Side-chain changes in a minibinder against HPr

The landmark of this site is a loop histidine, the residue on which the Bacillota phosphocarrier protein HPr carries its phosphoryl group. Nearby lie a largely nonpolar helical surface and a loop glutamate.

Target sequence: MYTQRIVIQNKTGLHARPASMLLELAQQFESEVMLFTEDEEINAKSIISILAGGITAGTEVRLEIEGRDENQAGKAISDLLHTLPD

Starting 93-residue minibinder: SRPRRNLQAAFNVLRARYERMANGDASPEGVSILQGAFNKALDAAAKVDPSDAKQYDKLKKMYGNAPVKSQEDLEELLMVVAKVLDILEQLLQ

Co-folded model of the target and the binder:
């Protein structure tokens, strides 16, 4: 299992555009991709889950990736989460 | 079924309002009507797909019940409505 803690730093967090970017990237990988906050379990392969997660600037998420390509997915998704546009 | 027929009706209303807004009819009254249709469609979806009802309720609070104060807020609402329409269409299949 790949796991990393990331603080979301872009002004809008995972609003509609960044949420779509995360979804599209996560769907390229076979592994399950989950984000955890204090209050939410977020499936990165579900746009409804991402949007409903309410992730804003300053939120710390725990990224968990489990599967065959977890290390490739982990690198790609963590890079995206660190570079989200406003 | 009645829940599915209700969802189909709510989906049709939301789609029609979304299309008007996307074609430039972005008055404050139009935004309020779109938000109402969004909430009604998610309420109907929760009866068809109870497993996601909690997520639908959060989306209503975040987008359907929240004031639209800027062009950025409006653009966000329209993108979210578009994604929700896609999900509801799949649910109706």
């Amino acid at each position: 299992m790949y796991t990393q803690r990331i603080v979301i730093q872009n002004k809008t967090g995972l609003h509609a555009r960044p949420a779509s970017m995360l979804l599209e990237l996560a769907q390229q990988f076979e592994s399950e991709v989950m984000l955890f906050t204090e209050d939410e379990e977020i499936n990165a392969k579900s746009i409804i889950s991402i949007l409903a997660g309410g992730i804003t600037a300053g939120t710390e998420v725990r990224l968990e990736i489990e599967g065959r390509d977890e290390n490739q997915a982990g690198k790609a998704i963590s890079d995206l989460l660190h570079t989200l546009p406003d | 079924s009645r829940p599915r027929r209700n969802l189909q009706a709510a989906f049709n209303v939301l789609r029609a309002r979304y299309e008007r807004m996307a074609n430039g009819d972005a008055s404050p009254e139009g935004v309020s009507i779109l938000q109402g249709a969004f909430n009604k469609a998610l309420d109907a979806a929760a009866k068809v797909d109870p497993s996601d009802a909690k997520q639908y309720d959060k989306l209503k609070k975040m987008y359907g019940n929240a004031p639209v104060k800027s062009q950025e807020d409006l653009e966000e609402l329209l993108m979210v409505v578009a994604k929700v329409l896609d999900i509801l269409e799949q649910l109706l299949q």

All structures and outcomes here come from computational predictions of the interface, and none is measured.

At the start, binder helix 3 lays Q55, K58, L59 and M62 across the target's I48, L51 and A52, with K58 also reaching target E40. On binder helix 4, E76 and M79 meet the target's H15 to R17 stretch, while V80, K83 and I87 cover its I47, I48 and L51. Each mutant is built on the running best, initially this design, and compared with it.

1. The E76H mutant's predicted binding underperforms the running best. The glutamate rests against target H15 and A16 and hydrogen bonds to the A16 backbone, whereas the histidine cannot be placed with confidence. A carboxylate probably suits that backbone better than a ring does.

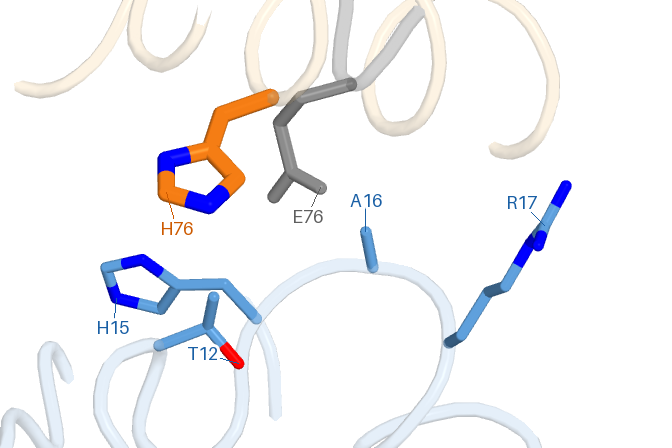
E76H near target T12, H15, A16 and R17, with the old side chain gray, the new one orange and target residues blue. Throughout, dashed lines are the polar contacts of just the one model drawn; a bond that most other predictions lack is treated as absent in the text.

2. Model output for V80W is severely impaired binding. Valine sits against target L51, but tryptophan finds no well-defined position, which suggests too little room for an indole.

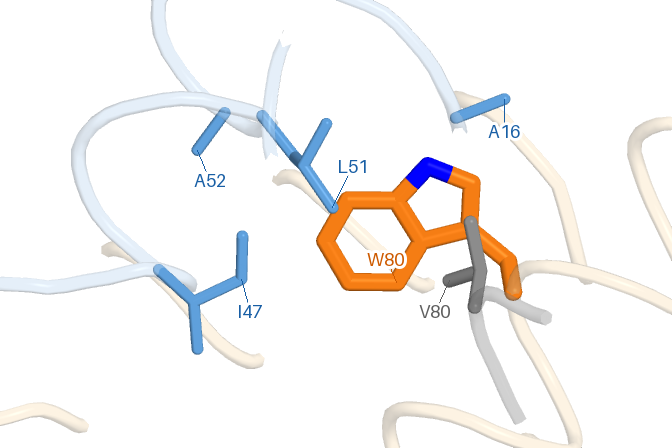
V80W with target A16, I47, L51 and A52.

3. With K54R, the complex is predicted to form more readily. The lysine has no lasting contact with the target, while arginine makes a salt bridge to target E40, and binder K58 gains a hydrogen bond to the target's A52 backbone. The broad guanidinium group may reach the carboxylate more easily. This change is carried forward.

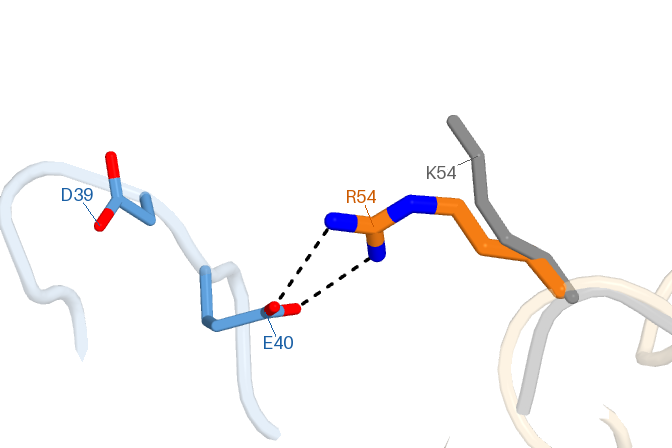
K54R beside target D39 and E40.

4. The Q55T mutant falls short of the running best in predicted binding. Glutamine spans target I48, S49 and A52, but threonine, probably too short, reaches only I48. Binder K58 also loses its backbone hydrogen bond, and binder I87 its contact with I48.

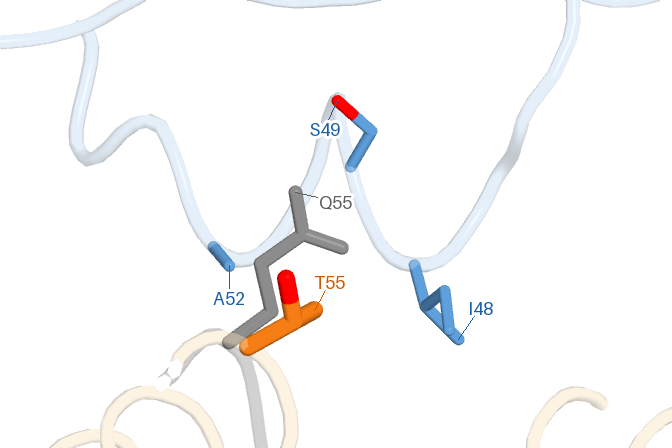
Q55T with target I48, S49 and A52.

5. For K83L, the model gives greatly improved binding. Leucine keeps the lysine's contact with target I47 and adds A16, although binder M79 lets go of target R17. The likely benefit is having a hydrocarbon rather than a charge between nonpolar residues. L83 joins R54 in the running best.

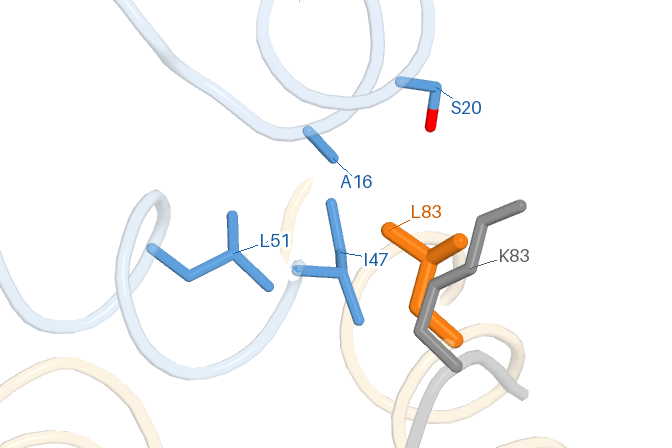
K83L among target A16, S20, I47 and L51.

6. With M62Q, the complex is expected to form far less readily. Methionine's packing against target A52 gives way to a hydrogen bond with that residue's backbone, while binder K58 loses its own bond there. Nonpolar contact seems to be sacrificed for a bond that merely replaces another.

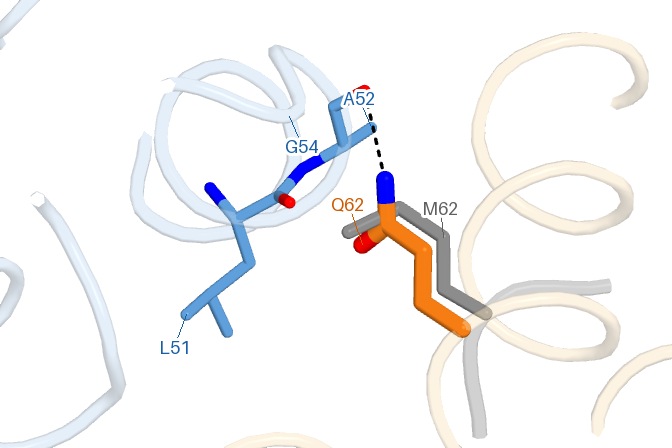
M62Q near target L51, A52 and G54.

7. The L83Y mutant's computed binding lags far behind the running best. Tyrosine keeps target I47 and both touches and hydrogen bonds to S20, but gives up A16. Even with binder M79 back on target R17, a large, polar-tipped ring appears to fit this spot much less well than leucine.

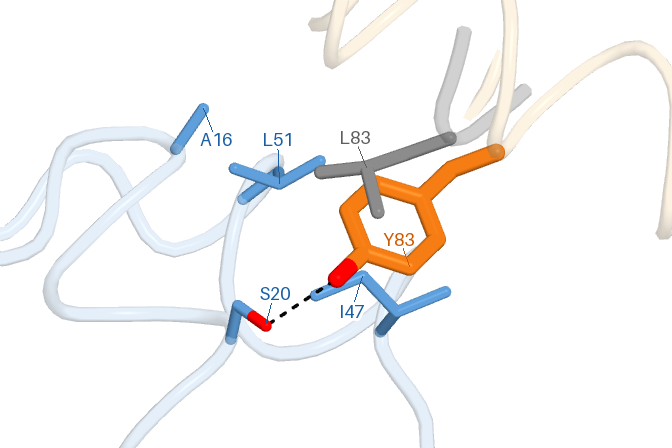
L83Y among target A16, S20, I47 and L51.

8. The model reports impaired binding for V84Y. Valine only grazes target I48, and tyrosine makes fuller contact, but binder I87 loses I48 and binder K58 loses its backbone hydrogen bond. The ring may gain its place by displacing other parts of the interface.

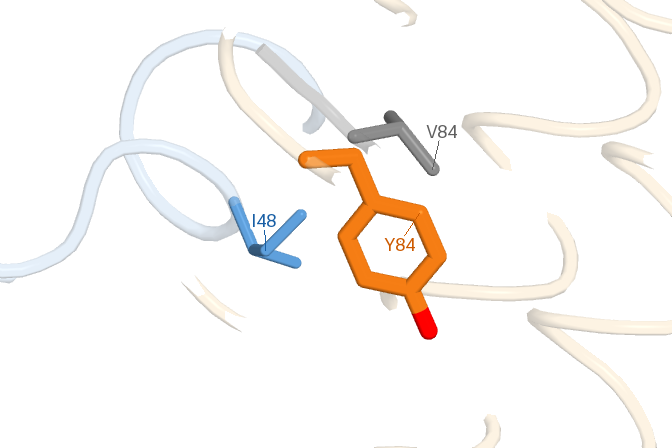
V84Y beside target I48.

9. After K58M, the modelled complex forms less readily. Methionine lies against target A52 as lysine does, but makes neither the salt bridge to E40 nor the hydrogen bond to the A52 backbone. Since the side chains are similar in shape, this points to the value of the charged tip.

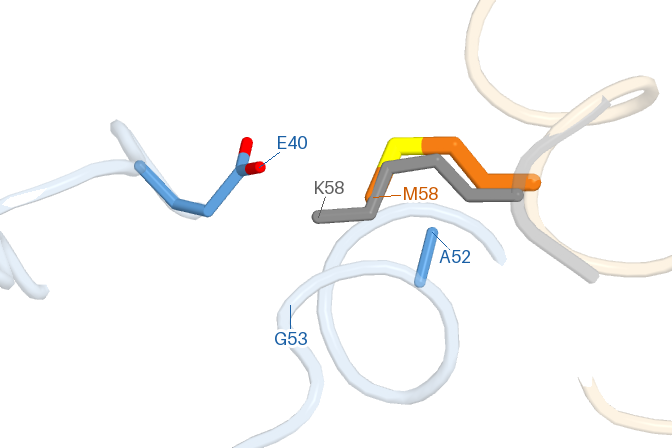
K58M with target E40, A52 and G53.

10. The E76D mutant's predicted binding underperforms the running best by a wide margin. Aspartate retains a hydrogen bond to target H15 and contact with A16, but loses the packing against H15 and the bond to the A16 backbone, presumably for lack of reach. Elsewhere, binder M79 and V80 pick up target R17 and A16, while binder Q55 and M62 lose target S49 and A52, respectively.

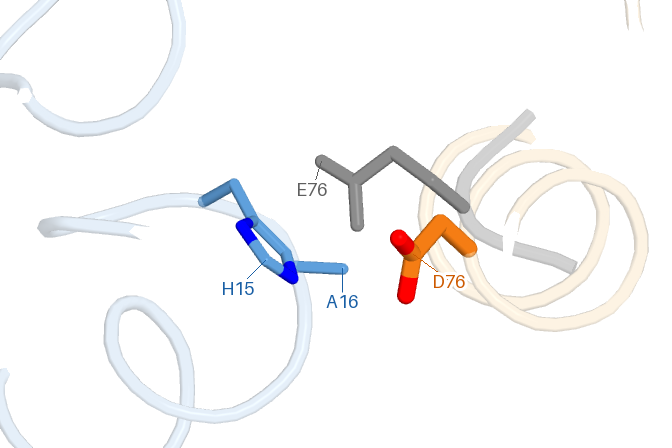
E76D beside target H15 and A16.

11. Model output for K58Y is sharply impaired binding. Tyrosine leans on target L51 and A52 but lacks the lysine's salt bridge and hydrogen bond. Binder M79 gains target R17, yet binder L59 and M62 both come off A52, so crowding may compound the loss of charge.

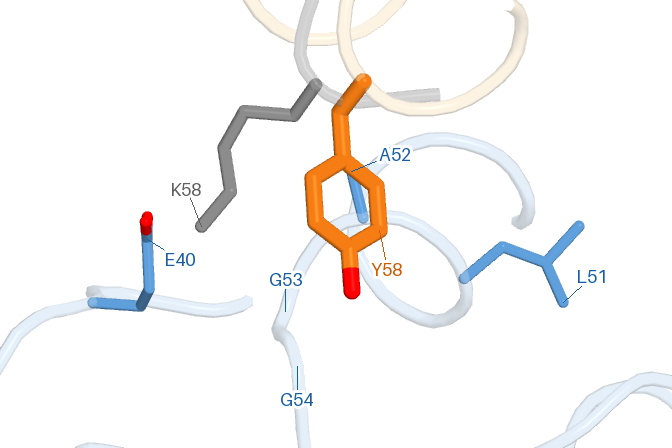
K58Y with target E40, L51, A52, G53 and G54.

12. With M62V, the complex is predicted to form much less readily. Methionine reaches target A52, whereas valine holds no consistent contact, and binder M79 regaining target R17 does not compensate. Being nonpolar is apparently not enough here without length.

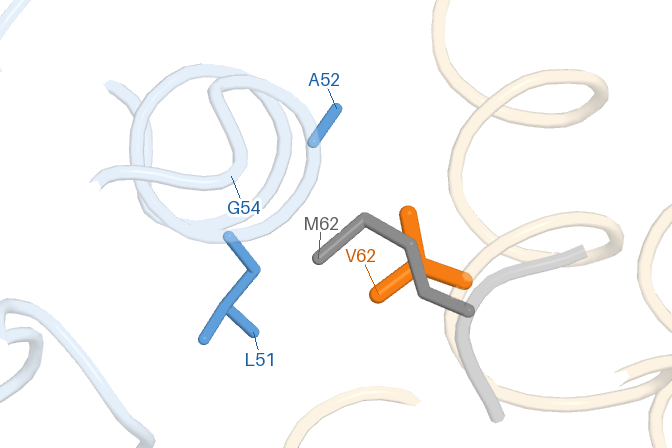
M62V near target L51, A52 and G54.

13. The N12D mutant's computed binding roughly parallels the running best. Neither side chain at this helix 1 position engages the target steadily, which fits the neutral result. The change is not kept.

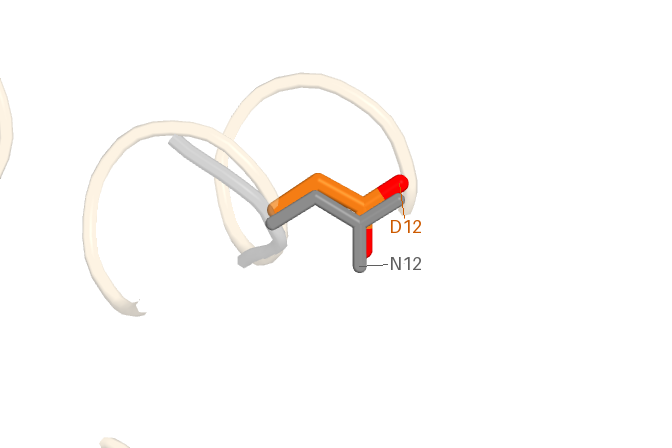
N12D, with no target residue close enough to be drawn.

14. For K58S, the model gives weaker binding. Serine still touches target A52, but the E40 salt bridge and backbone hydrogen bond are gone. As with methionine, contact alone seems no substitute for lysine's polar interactions.

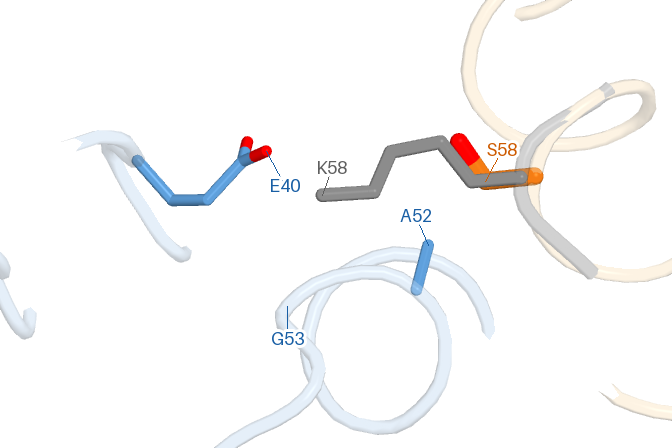
K58S with target E40, A52 and G53.

15. After R54V, the complex is expected to form less readily. Valine loses the salt bridge to target E40 and offers no stable contact in return, and binder K58 loses its bond to the target's A52 backbone. That bond first appears with R54, so the arginine may help position its neighbour.

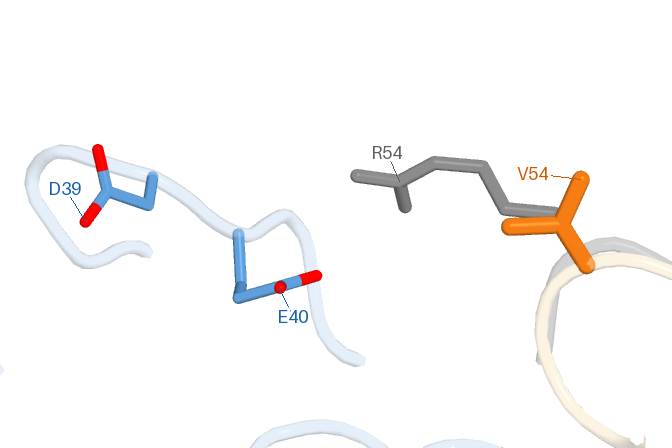
R54V beside target D39 and E40.

16. The I87A mutant's predicted binding outperforms the running best. Isoleucine contacts target I47 and I48, and alanine keeps only I48, but binder L83 now also reaches target S20. Less bulk may let helix 4 settle more comfortably. A87 is carried forward with R54 and L83.

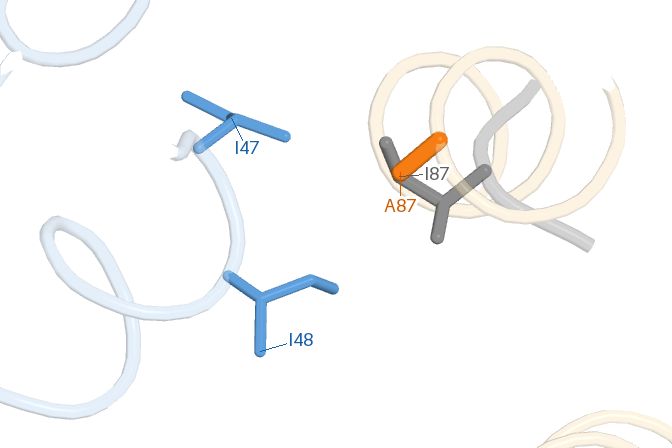
I87A beside target I47 and I48.

17. The model reports heavily impaired binding for V84R. Arginine presses against target I48, which valine only brushes, and binder D52 gains contact with I48 as binder A87 loses it. Bulk may again disturb the packing, this time with a charge beside a nonpolar side chain as well.

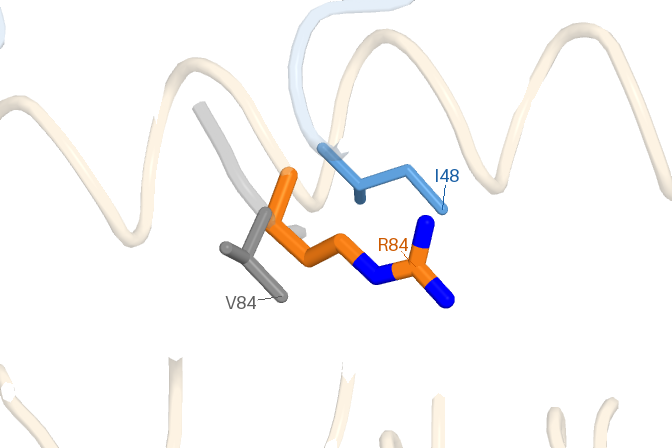
V84R beside target I48.

18. With E76D, now on the A87 background, the modelled complex forms less readily. Aspartate only skims target H15 and A16, without glutamate's hydrogen bonds. Binder M79 and V80 gain target R17 and A16, respectively, but binder L83 loses A16. Again the shorter acid appears to lack the reach.

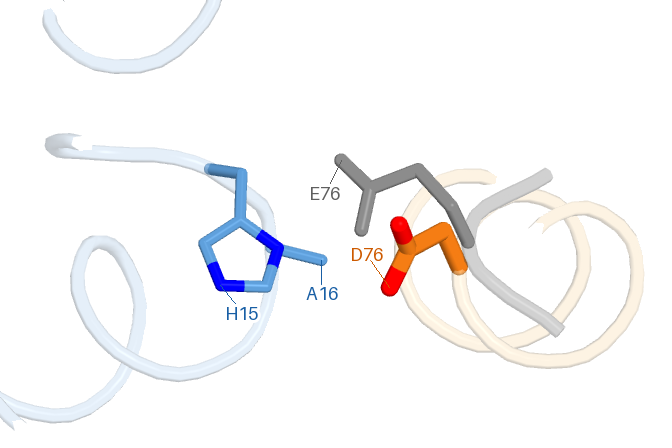
E76D with target H15 and A16.

The best design overall is mutant 16, which combines K54R, K83L and I87A. Its predicted binding is far better than that of the start, and its interface is modelled with confidence.

Final sequence: SRPRRNLQAAFNVLRARYERMANGDASPEGVSILQGAFNKALDAAAKVDPSDARQYDKLKKMYGNAPVKSQEDLEELLMVVALVLDALEQLLQ

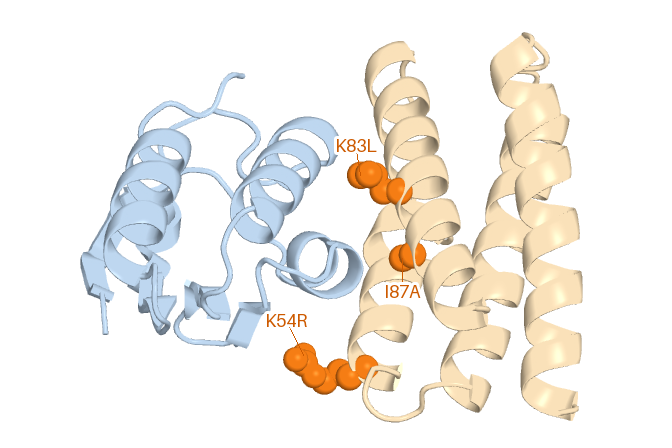
The whole final complex, with the target pale blue, the binder pale orange and side chains that differ from the start as orange spheres.

For this target, the predictions favor a closely fitted nonpolar centre between polar anchors. One anchor is binder E76, long enough to hydrogen bond to both target H15 and the A16 backbone, where aspartate and histidine do worse. The other is the binder's R54 and K58 pair, which meets target E40, with K58 also bonding to the A52 backbone.

Between them, over the target's A16, I47, I48, L51 and A52, the favored binder residues are leucine at 83, a small alanine at 87, compact valines at 80 and 84, and glutamine at 55. Binder L59 also covers this patch but is never varied. Methionine is preferred at 62 in the backgrounds tested, although it is not among the final design's steady contacts.

The predictions argue against large aromatic rings at binder positions 58, 80, 83 and 84, positive charge at 83 or 84, and shortening or neutralising the anchors. They also suggest judging any new contact together with what its neighbours lose.